# Reshaping a minibinder's interface with a DUF1579 domain-containing protein

The starting design was a 64-residue minibinder whose strands lay against those of its target, a DUF1579 domain-containing protein. All structures and binding outcomes here were predicted by computer rather than measured.

Target sequence: MSAPGDFDFLVGEWEVAHRRRTRFLDPDSDWEEFGATSRCGRLFDGAANIDEMTVPAQGWKGLTLRLRDRATGRWSLYWSSTRSGRLFPPVTGEFMDGRGEFLGDDTHEGRDVRVRFVWSGISRDTARWEQAFSVDGGATWLTNWVMLFTRRPPEVGPASGAAGRDGWVPEPRAV

Starting binder sequence: MKLDIEVELDGDKLNVLVNGEPPKRKFPFVSDEWLLVYFRAGGYNVFVVFDKKKNKLKIKIQEV

The two are predicted to dock like this:
């Protein structure tokens, strides 16, 4: 059973390295690499969080809202970006032994896909995220997007007006 | 600024030197299909990638 603090490791600011297939369902696809930053704020005393990903090299931002269901203890993860302006179907799941696996359903270019997010490699200063799609009901999976998180050092200076302190929360987006 | 990047592939490890020294913070990733080492140097994001299927090494340098 997941605890409310399962995502507390993610609170704060991160440099994020992306490696993403240009064609999500093609095992022979080329990949692209790009840098980003992420800022994640804690909500609901740890039973929720929201982040904002800023991707200057590609000109978009993303957000993920994560909510813990009080009845089941499982997490639902909701994604949106400035490229779509809509909330994607959630993935749901839990952490077990330091690995979070989250499953959901979506369509991609008119095809039904299963979606899997995996959080792993979790420490105070690092974390790893992977996305994979399945077109055969979960029998086989193709990893199509990887993010490597490295925590940003704390800013040094006068009283901070910038994000990066515990408790920072982006302005909520419509769901 | 001068970035002197040396890369050695040793099995599933990408060993990287920047101006003769390993990066202080680097983040490797290993999979069946490719290897990656990510780090920052001199205001740049640096991606060192080895594609196992194509037997090809790529270095991408991107301003932060």
């Amino acid at each position: 059973m997941s605890a409310p603090g399962d995502f507390d490791f993610l609170v704060g600011e991160w440099e994020v390295a992306h490696r993403r297939r240009t064609r999500f369902l093609d095992p022979d696809s080329d990949w692209e690499e790009f840098g980003a930053t992420s800022r994640c704020g804690r909500l609901f005393d740890g039973a929720a969080n929201i982040d904002e990903m800023t991707v200057p090299a590609q000109g978009w931002k993303g957000l993920t809202l994560r909510l813990r269901d009080r009845a089941t203890g499982r997490w639902s993860l909701y994604w949106s970006s400035t490229r779509s302006g809509r909330l994607f179907p959630p993935v749901t799941g839990e952490f077990m032994d330091g690995r979070g696996e989250f499953l959901g359903d979506d369509t991609h270019e008119g095809r039904d896909v299963r979606v899997r997010f995996v959080w792993s490699g979790i420490s105070r200063d690092t974390a790893r995220w992977e996305q994979a799609f399945s077109v055969d009901g979960g029998a086989t999976w193709l990893t199509n997007w990887v993010m490597l998180f490295t925590r940003r050092p704390p800013e040094v200076g006068p009283a901070s007006g910038a994000a990066g302190r515990d408790g920072w929360v982006p302005e909520p987006r419509a769901v | 600024m001068k970035l002197d990047i040396e890369v050695e592939l040793d099995g599933d490890k990408l060993n990287v030197l920047v101006n003769g020294e390993p990066p202080k913070r680097k983040f490797p990733f290993v999979s069946d299909e490719w290897l990656l080492v990510y780090f920052r140097a001199g205001g740049y994001n640096v991606f060192v990638v080895f594609d196992k299927k194509k037997n090809k090494l790529k270095i991408k340098i991107q301003e932060v």

At the centre of the interface, binder Trp34 rested on target Arg19, Trp31 and Val146, and binder Phe47 on target Ala17, Glu33 and Phe34. To one side, binder Phe27 and Phe29 covered the target strands carrying Thr126, Arg128 and Leu148. To the other, binder lysines met target Asp28, Asp30 and Glu33.

Each step made one or more replacements in the parent, the best binder up to that point.

## The strand and loop around target Glu33

Step 1 introduced A41V/Q62E, and predicted binding improved. Binder Glu62 kept the glutamine's contact with target Phe34 and its hydrogen bond to the Gly35 backbone, and also reached target Ala57. Position 41 had no lasting target contact before or after, although valine generally suits a strand better than alanine. Either replacement could have helped, and both were carried forward.

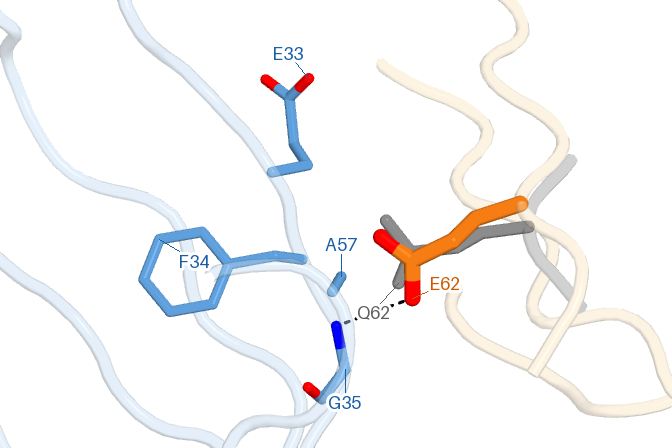
Q62E beside target Glu33, Phe34, Gly35 and Ala57, with the old side chain gray, the new one orange and target residues blue. These views use one predicted model apiece and draw its polar contacts as dashes; some don't hold up in repeat predictions, and the text doesn't count them.

In step 2, L36P/K54Y/V64E greatly reduced predicted binding. Binder Pro36 still touched target Leu148, Tyr54 exchanged a marginal contact with target Asp30 for a hydrogen bond to Asp28, and Glu64 grazed target Pro56. Proline lacks the amide hydrogen used in strand pairing, so a disturbed binder sheet was a plausible cause, though it was not tested alone.

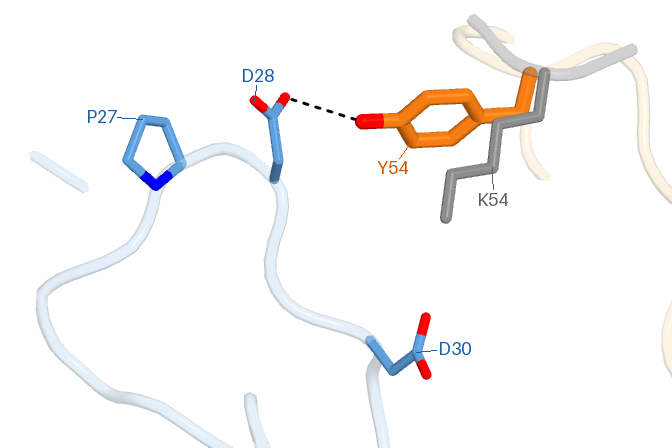
K54Y with target Pro27, Asp28 and Asp30.

Step 3 tried K60Y alone, and predicted binding was sharply reduced. Binder Lys60 had both lain against target Glu33 and hydrogen-bonded to its backbone, whereas tyrosine kept only the packing. Farther away, binder Phe27 moved from target Thr126, Leu148 and Phe149 to Thr150. This suggested that a rigid ring could not replace the flexible amine without shifting the interface.

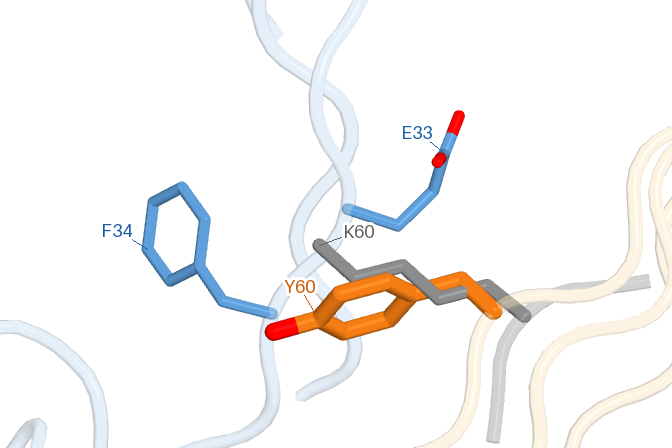
K60Y with target Glu33 and Phe34.

With E33D/K54Y/K60Q in step 4, predicted binding was again greatly reduced. Shortening binder Glu33 to aspartate removed its salt bridge to target Arg21, and binder Gln60 lacked the lysine's bond to the target backbone. Binder Tyr54 again bonded to target Asp28. The loss at position 60 echoed step 3, but its share of the damage could not be separated.

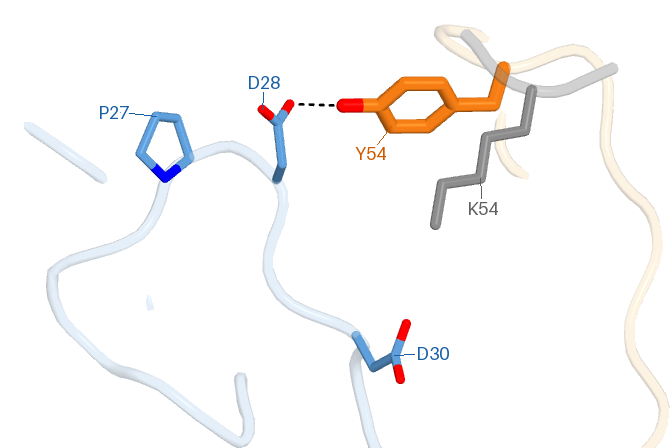
K54Y near target loop residues Pro27, Asp28 and Asp30.

## The Thr126–Leu148 surface and the central patch

Step 5 made the single replacement F27R, which improved predicted binding. The phenylalanine had rested on target Thr126, Ala127, Leu148 and Phe149. Arginine still lay against Thr126 and Leu148, and added hydrogen bonds to target Thr150 and the backbones of Ala127 and Phe149. Its hydrocarbon stem and polar tip probably suited a surface that offered both nonpolar side chains and free backbone oxygens. Despite some lost contacts elsewhere, including the salt bridge to target Arg21, this design became the parent.

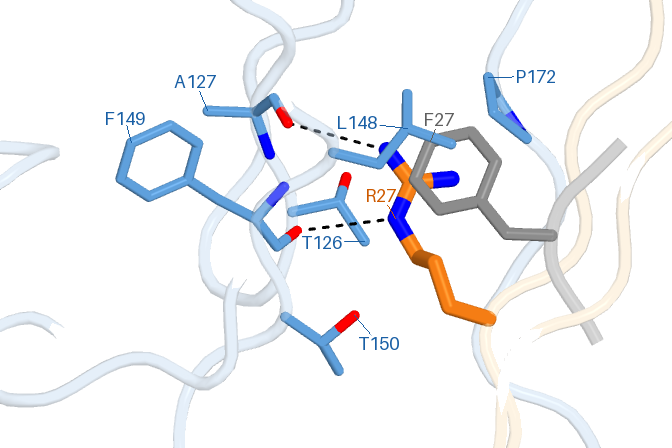
F27R among target Thr126, Ala127, Leu148, Phe149 and Thr150.

P28D, in step 6, left predicted binding essentially unchanged. Neither proline nor aspartate engaged the target consistently. The salt bridge from binder Glu33 to target Arg21 returned without evident benefit, and the parent was retained.

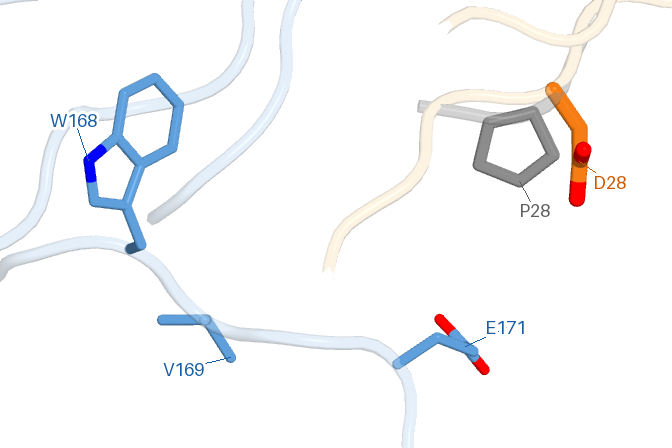
P28D with target Trp168, Val169 and Glu171.

Step 7 tested F47I, and predicted binding was reduced. Isoleucine still met target Glu33 and Phe34 but no longer reached Ala17, suggesting that the broader ring was needed to span this patch. Binder Arg27 also rearranged, gaining a salt bridge to target Asp125 while losing its contacts with Ala127 and Leu148.

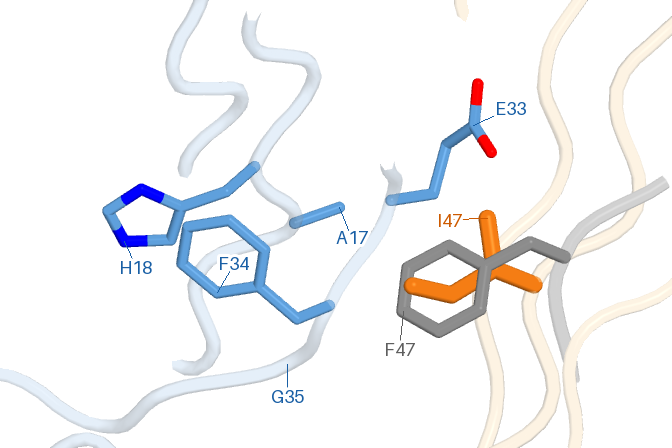
F47I with target Ala17, His18, Glu33, Phe34 and Gly35.

Step 8 combined F29D/S31A/Y44F and improved predicted binding. Binder Phe29 had lain against target Arg128 and Leu148; Asp29 kept the leucine contact and formed a salt bridge with the arginine. Binder Ala31 just brushed that arginine, while position 44 made no regular contact in either form. Binder Trp34 also regained target Trp31, and the bridge to target Arg21 reappeared. The new charge pair was an attractive explanation, though unproven, and all three replacements passed into the parent.

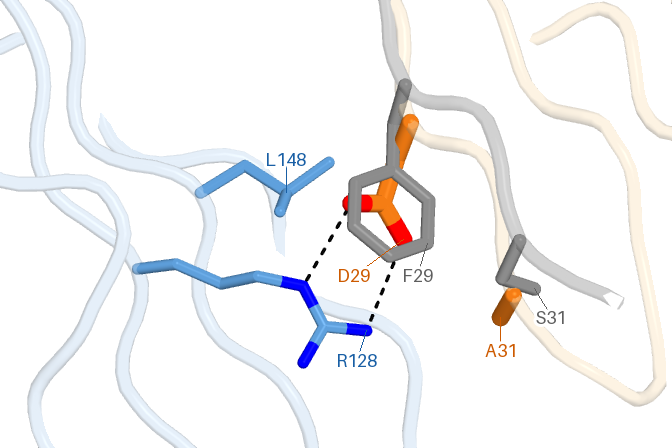
F29D/S31A with target Arg128 and Leu148.

After V49L in step 9, predicted binding was about the same. Binder Val49 had touched target Glu33, and the longer leucine touched target Arg19 instead. One packing contact apparently substituted for another, so the parent kept valine.

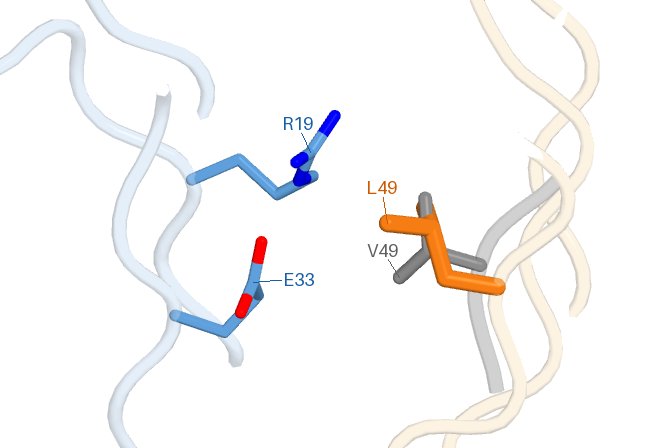
V49L with target Arg19 and Glu33.

## The charged rim and the target's exposed backbone

Step 10 introduced R25Q/D29G/E33W, and predicted binding was greatly reduced. Each replacement removed a salt bridge: binder Arg25 had paired with target Glu15, Asp29 with target Arg128, and Glu33 with target Arg21. Binder Gln25 also lost the hydrogen bond to the backbone of target Arg151. The new tryptophan lay against target Trp31 and Thr143, but this apparently could not make up for the combined losses.

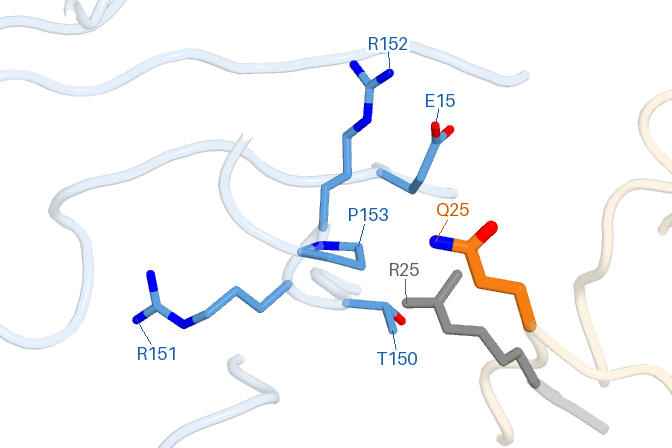
R25Q with target Glu15, Thr150, Arg151, Arg152 and Pro153.

In step 11, R27I/V64L reduced predicted binding. Binder Ile27 made contact with target Leu148 and Thr150, but its hydrocarbon side chain could not reproduce the arginine's bonds to the Ala127 and Phe149 backbones. Since neither residue at position 64 held a contact, position 27 was the likelier cause.

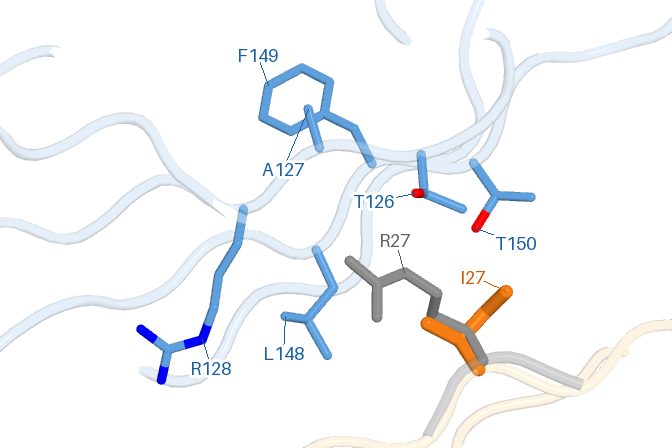
R27I with target Thr126, Ala127, Leu148, Phe149 and Thr150.

R27Q/W34Y followed in step 12, also reducing predicted binding. Binder Gln27 hydrogen-bonded to target Thr150 and the Phe149 backbone, but lost Thr126 and Ala127, perhaps for lack of length. Binder Tyr34 retained target Arg19 while giving up Trp31 and Val146, which the larger tryptophan had covered. Either loss could have mattered.

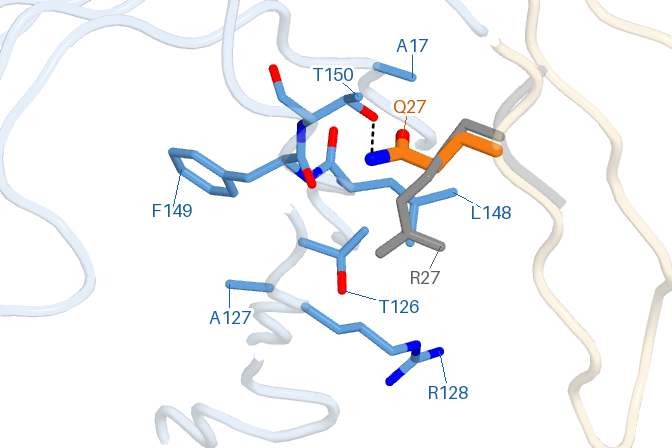
R27Q with target Thr126, Ala127, Leu148, Phe149 and Thr150.

Step 13 tried N15S/R27L/W34Y, with a reduction in predicted binding. Binder Leu27 preserved the packing against target Thr126 and Leu148 but not the backbone hydrogen bonds, and Tyr34 again reached only target Arg19. Position 15 had no persistent contact. The result fitted a need for more than packing at position 27, although the smaller ring at 34 offered another explanation.

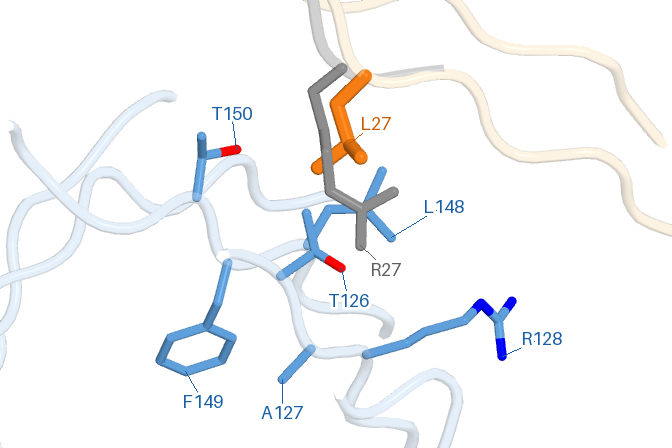
R27L with target Thr126, Ala127, Leu148 and Phe149.

With A31S/V41T in step 14, predicted binding remained much as it was. Serine, like alanine, only brushed target Arg128, and position 41 still made no stable contact. Binder Lys53 lost its salt bridge to target Asp28 at no apparent cost. Because this step restored Ser31, it suggested that S31A had contributed little in step 8. Neither replacement was kept.

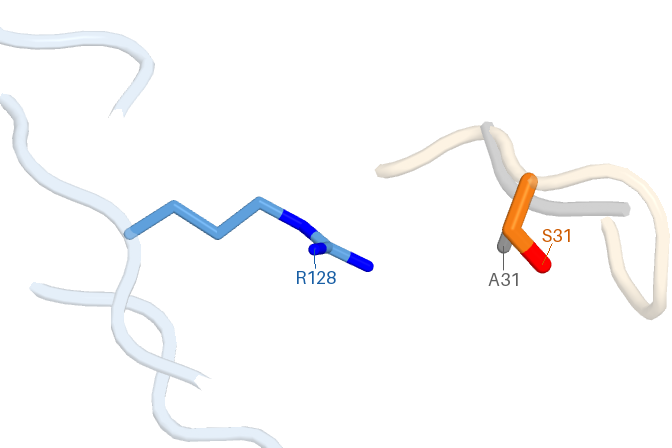
A31S beside target Arg128.

## The aromatic centre and its flanks

Step 15 paired R27L/F47Y, and predicted binding was strongly reduced. Binder Leu27 again lacked the arginine's hydrogen bonds. Tyr47 kept the phenylalanine's packing and added bonds to the backbones of target Phe34 and Gly35, while binder Val49 lost target Glu33. The contacts did not readily explain why the drop exceeded that of step 13. Burying a hydroxyl carries a cost in lost hydration, which new bonds do not always repay.

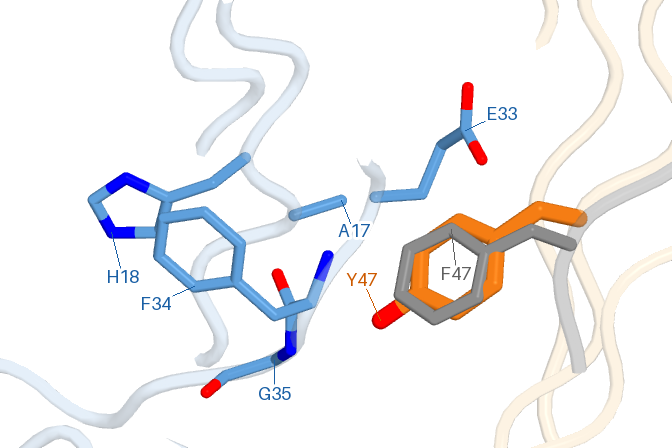
F47Y with target Ala17, His18, Glu33, Phe34 and Gly35.

For R27L/W34F in step 16, the reduction in predicted binding was large. Binder Phe34 touched the same target residues as the tryptophan, while Leu27 lay on target Leu148 and Thr150 without bonding to the backbone. Nearby, binder Asp29 lost both its salt bridge to target Arg128 and its contact with Leu148. The disturbance may thus have spread along the binder strand, though neither replacement could be blamed alone.

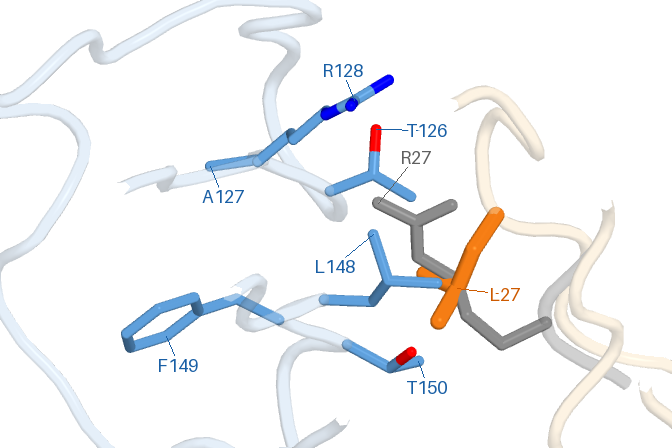
R27L with target Thr126, Arg128, Leu148 and Thr150.

Step 17 introduced E33F/E62V and severely reduced predicted binding. In the parent, binder Glu33 had paired with target Arg21, and Glu62 had touched target Phe34 and bonded to the Gly35 backbone. Both polar side chains became nonpolar, but the variant could not be placed reliably on the target, so its contacts could not be interpreted.

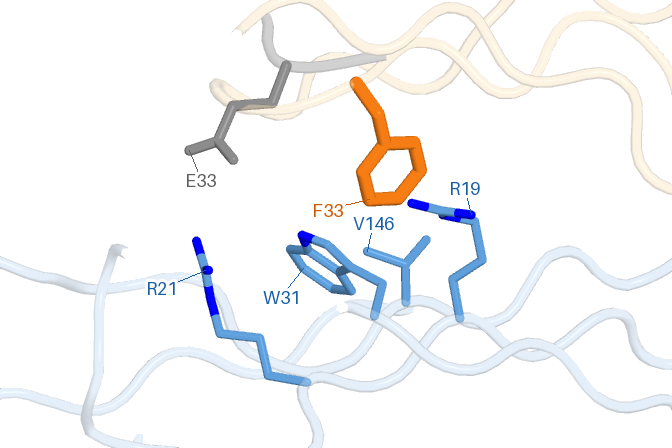
E33F with target Arg19, Arg21, Trp31 and Val146.

In step 18, R27D/K60Y left predicted binding greatly reduced. Binder Asp27, short and unable to donate the arginine's hydrogen bonds, made no sustained contact. Binder Arg25 moved from target Arg151 to the vacated Thr126 and Phe149. As in step 3, Tyr60 lost the bond to the backbone of target Glu33, so both flanks probably suffered.

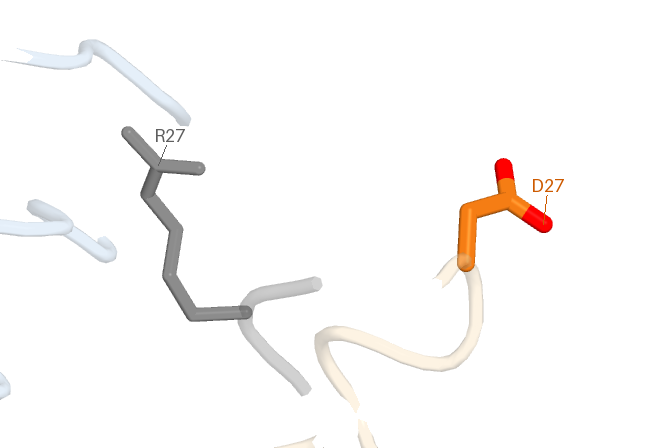
R27D with the old binder overlaid on the new pose and no target residue near enough to draw.

## The whole interface

The best design was the parent established in step 8. It carried F27R/F29D/S31A/A41V/Y44F/Q62E, its predicted binding was greatly improved over the start, and its interface was modelled with confidence.

Final binder sequence: MKLDIEVELDGDKLNVLVNGEPPKRKRPDVADEWLLVYFRVGGFNVFVVFDKKKNKLKIKIEEV

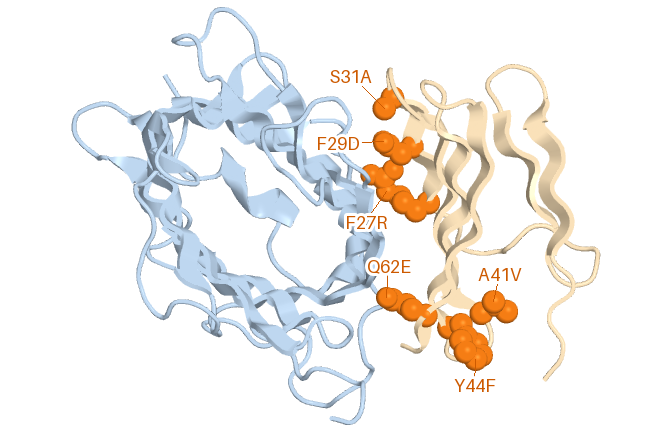
The final complex, with the target pale blue, the binder pale orange and side chains that differ from the start shown as orange spheres.

The predictions favored an aromatic centre flanked by long polar side chains that reached the target's backbone. The clearest evidence came from single replacements. Binder position 27 did best with arginine, which packed against target Thr126 and Leu148 while donating hydrogen bonds to the backbone. Lysine was preferred to tyrosine at position 60, beside target Glu33, and phenylalanine to isoleucine at position 47, over target Ala17.

Combined replacements gave less direct support for binder Trp34 across target Arg19, Trp31 and Val146, and for a polar residue such as Glu62 beside target Gly35. They also favored complementary charges, with binder Arg25, Asp29 and Glu33 facing target Glu15, Arg128 and Arg21, respectively.

Predicted binding was poorer in designs with shorter or nonpolar residues at binder position 27, smaller rings at 34, proline in the strand at 36, or several salt bridges removed together. The models favored keeping these interactions intact over exchanging them for extra hydrophobic bulk at the rim.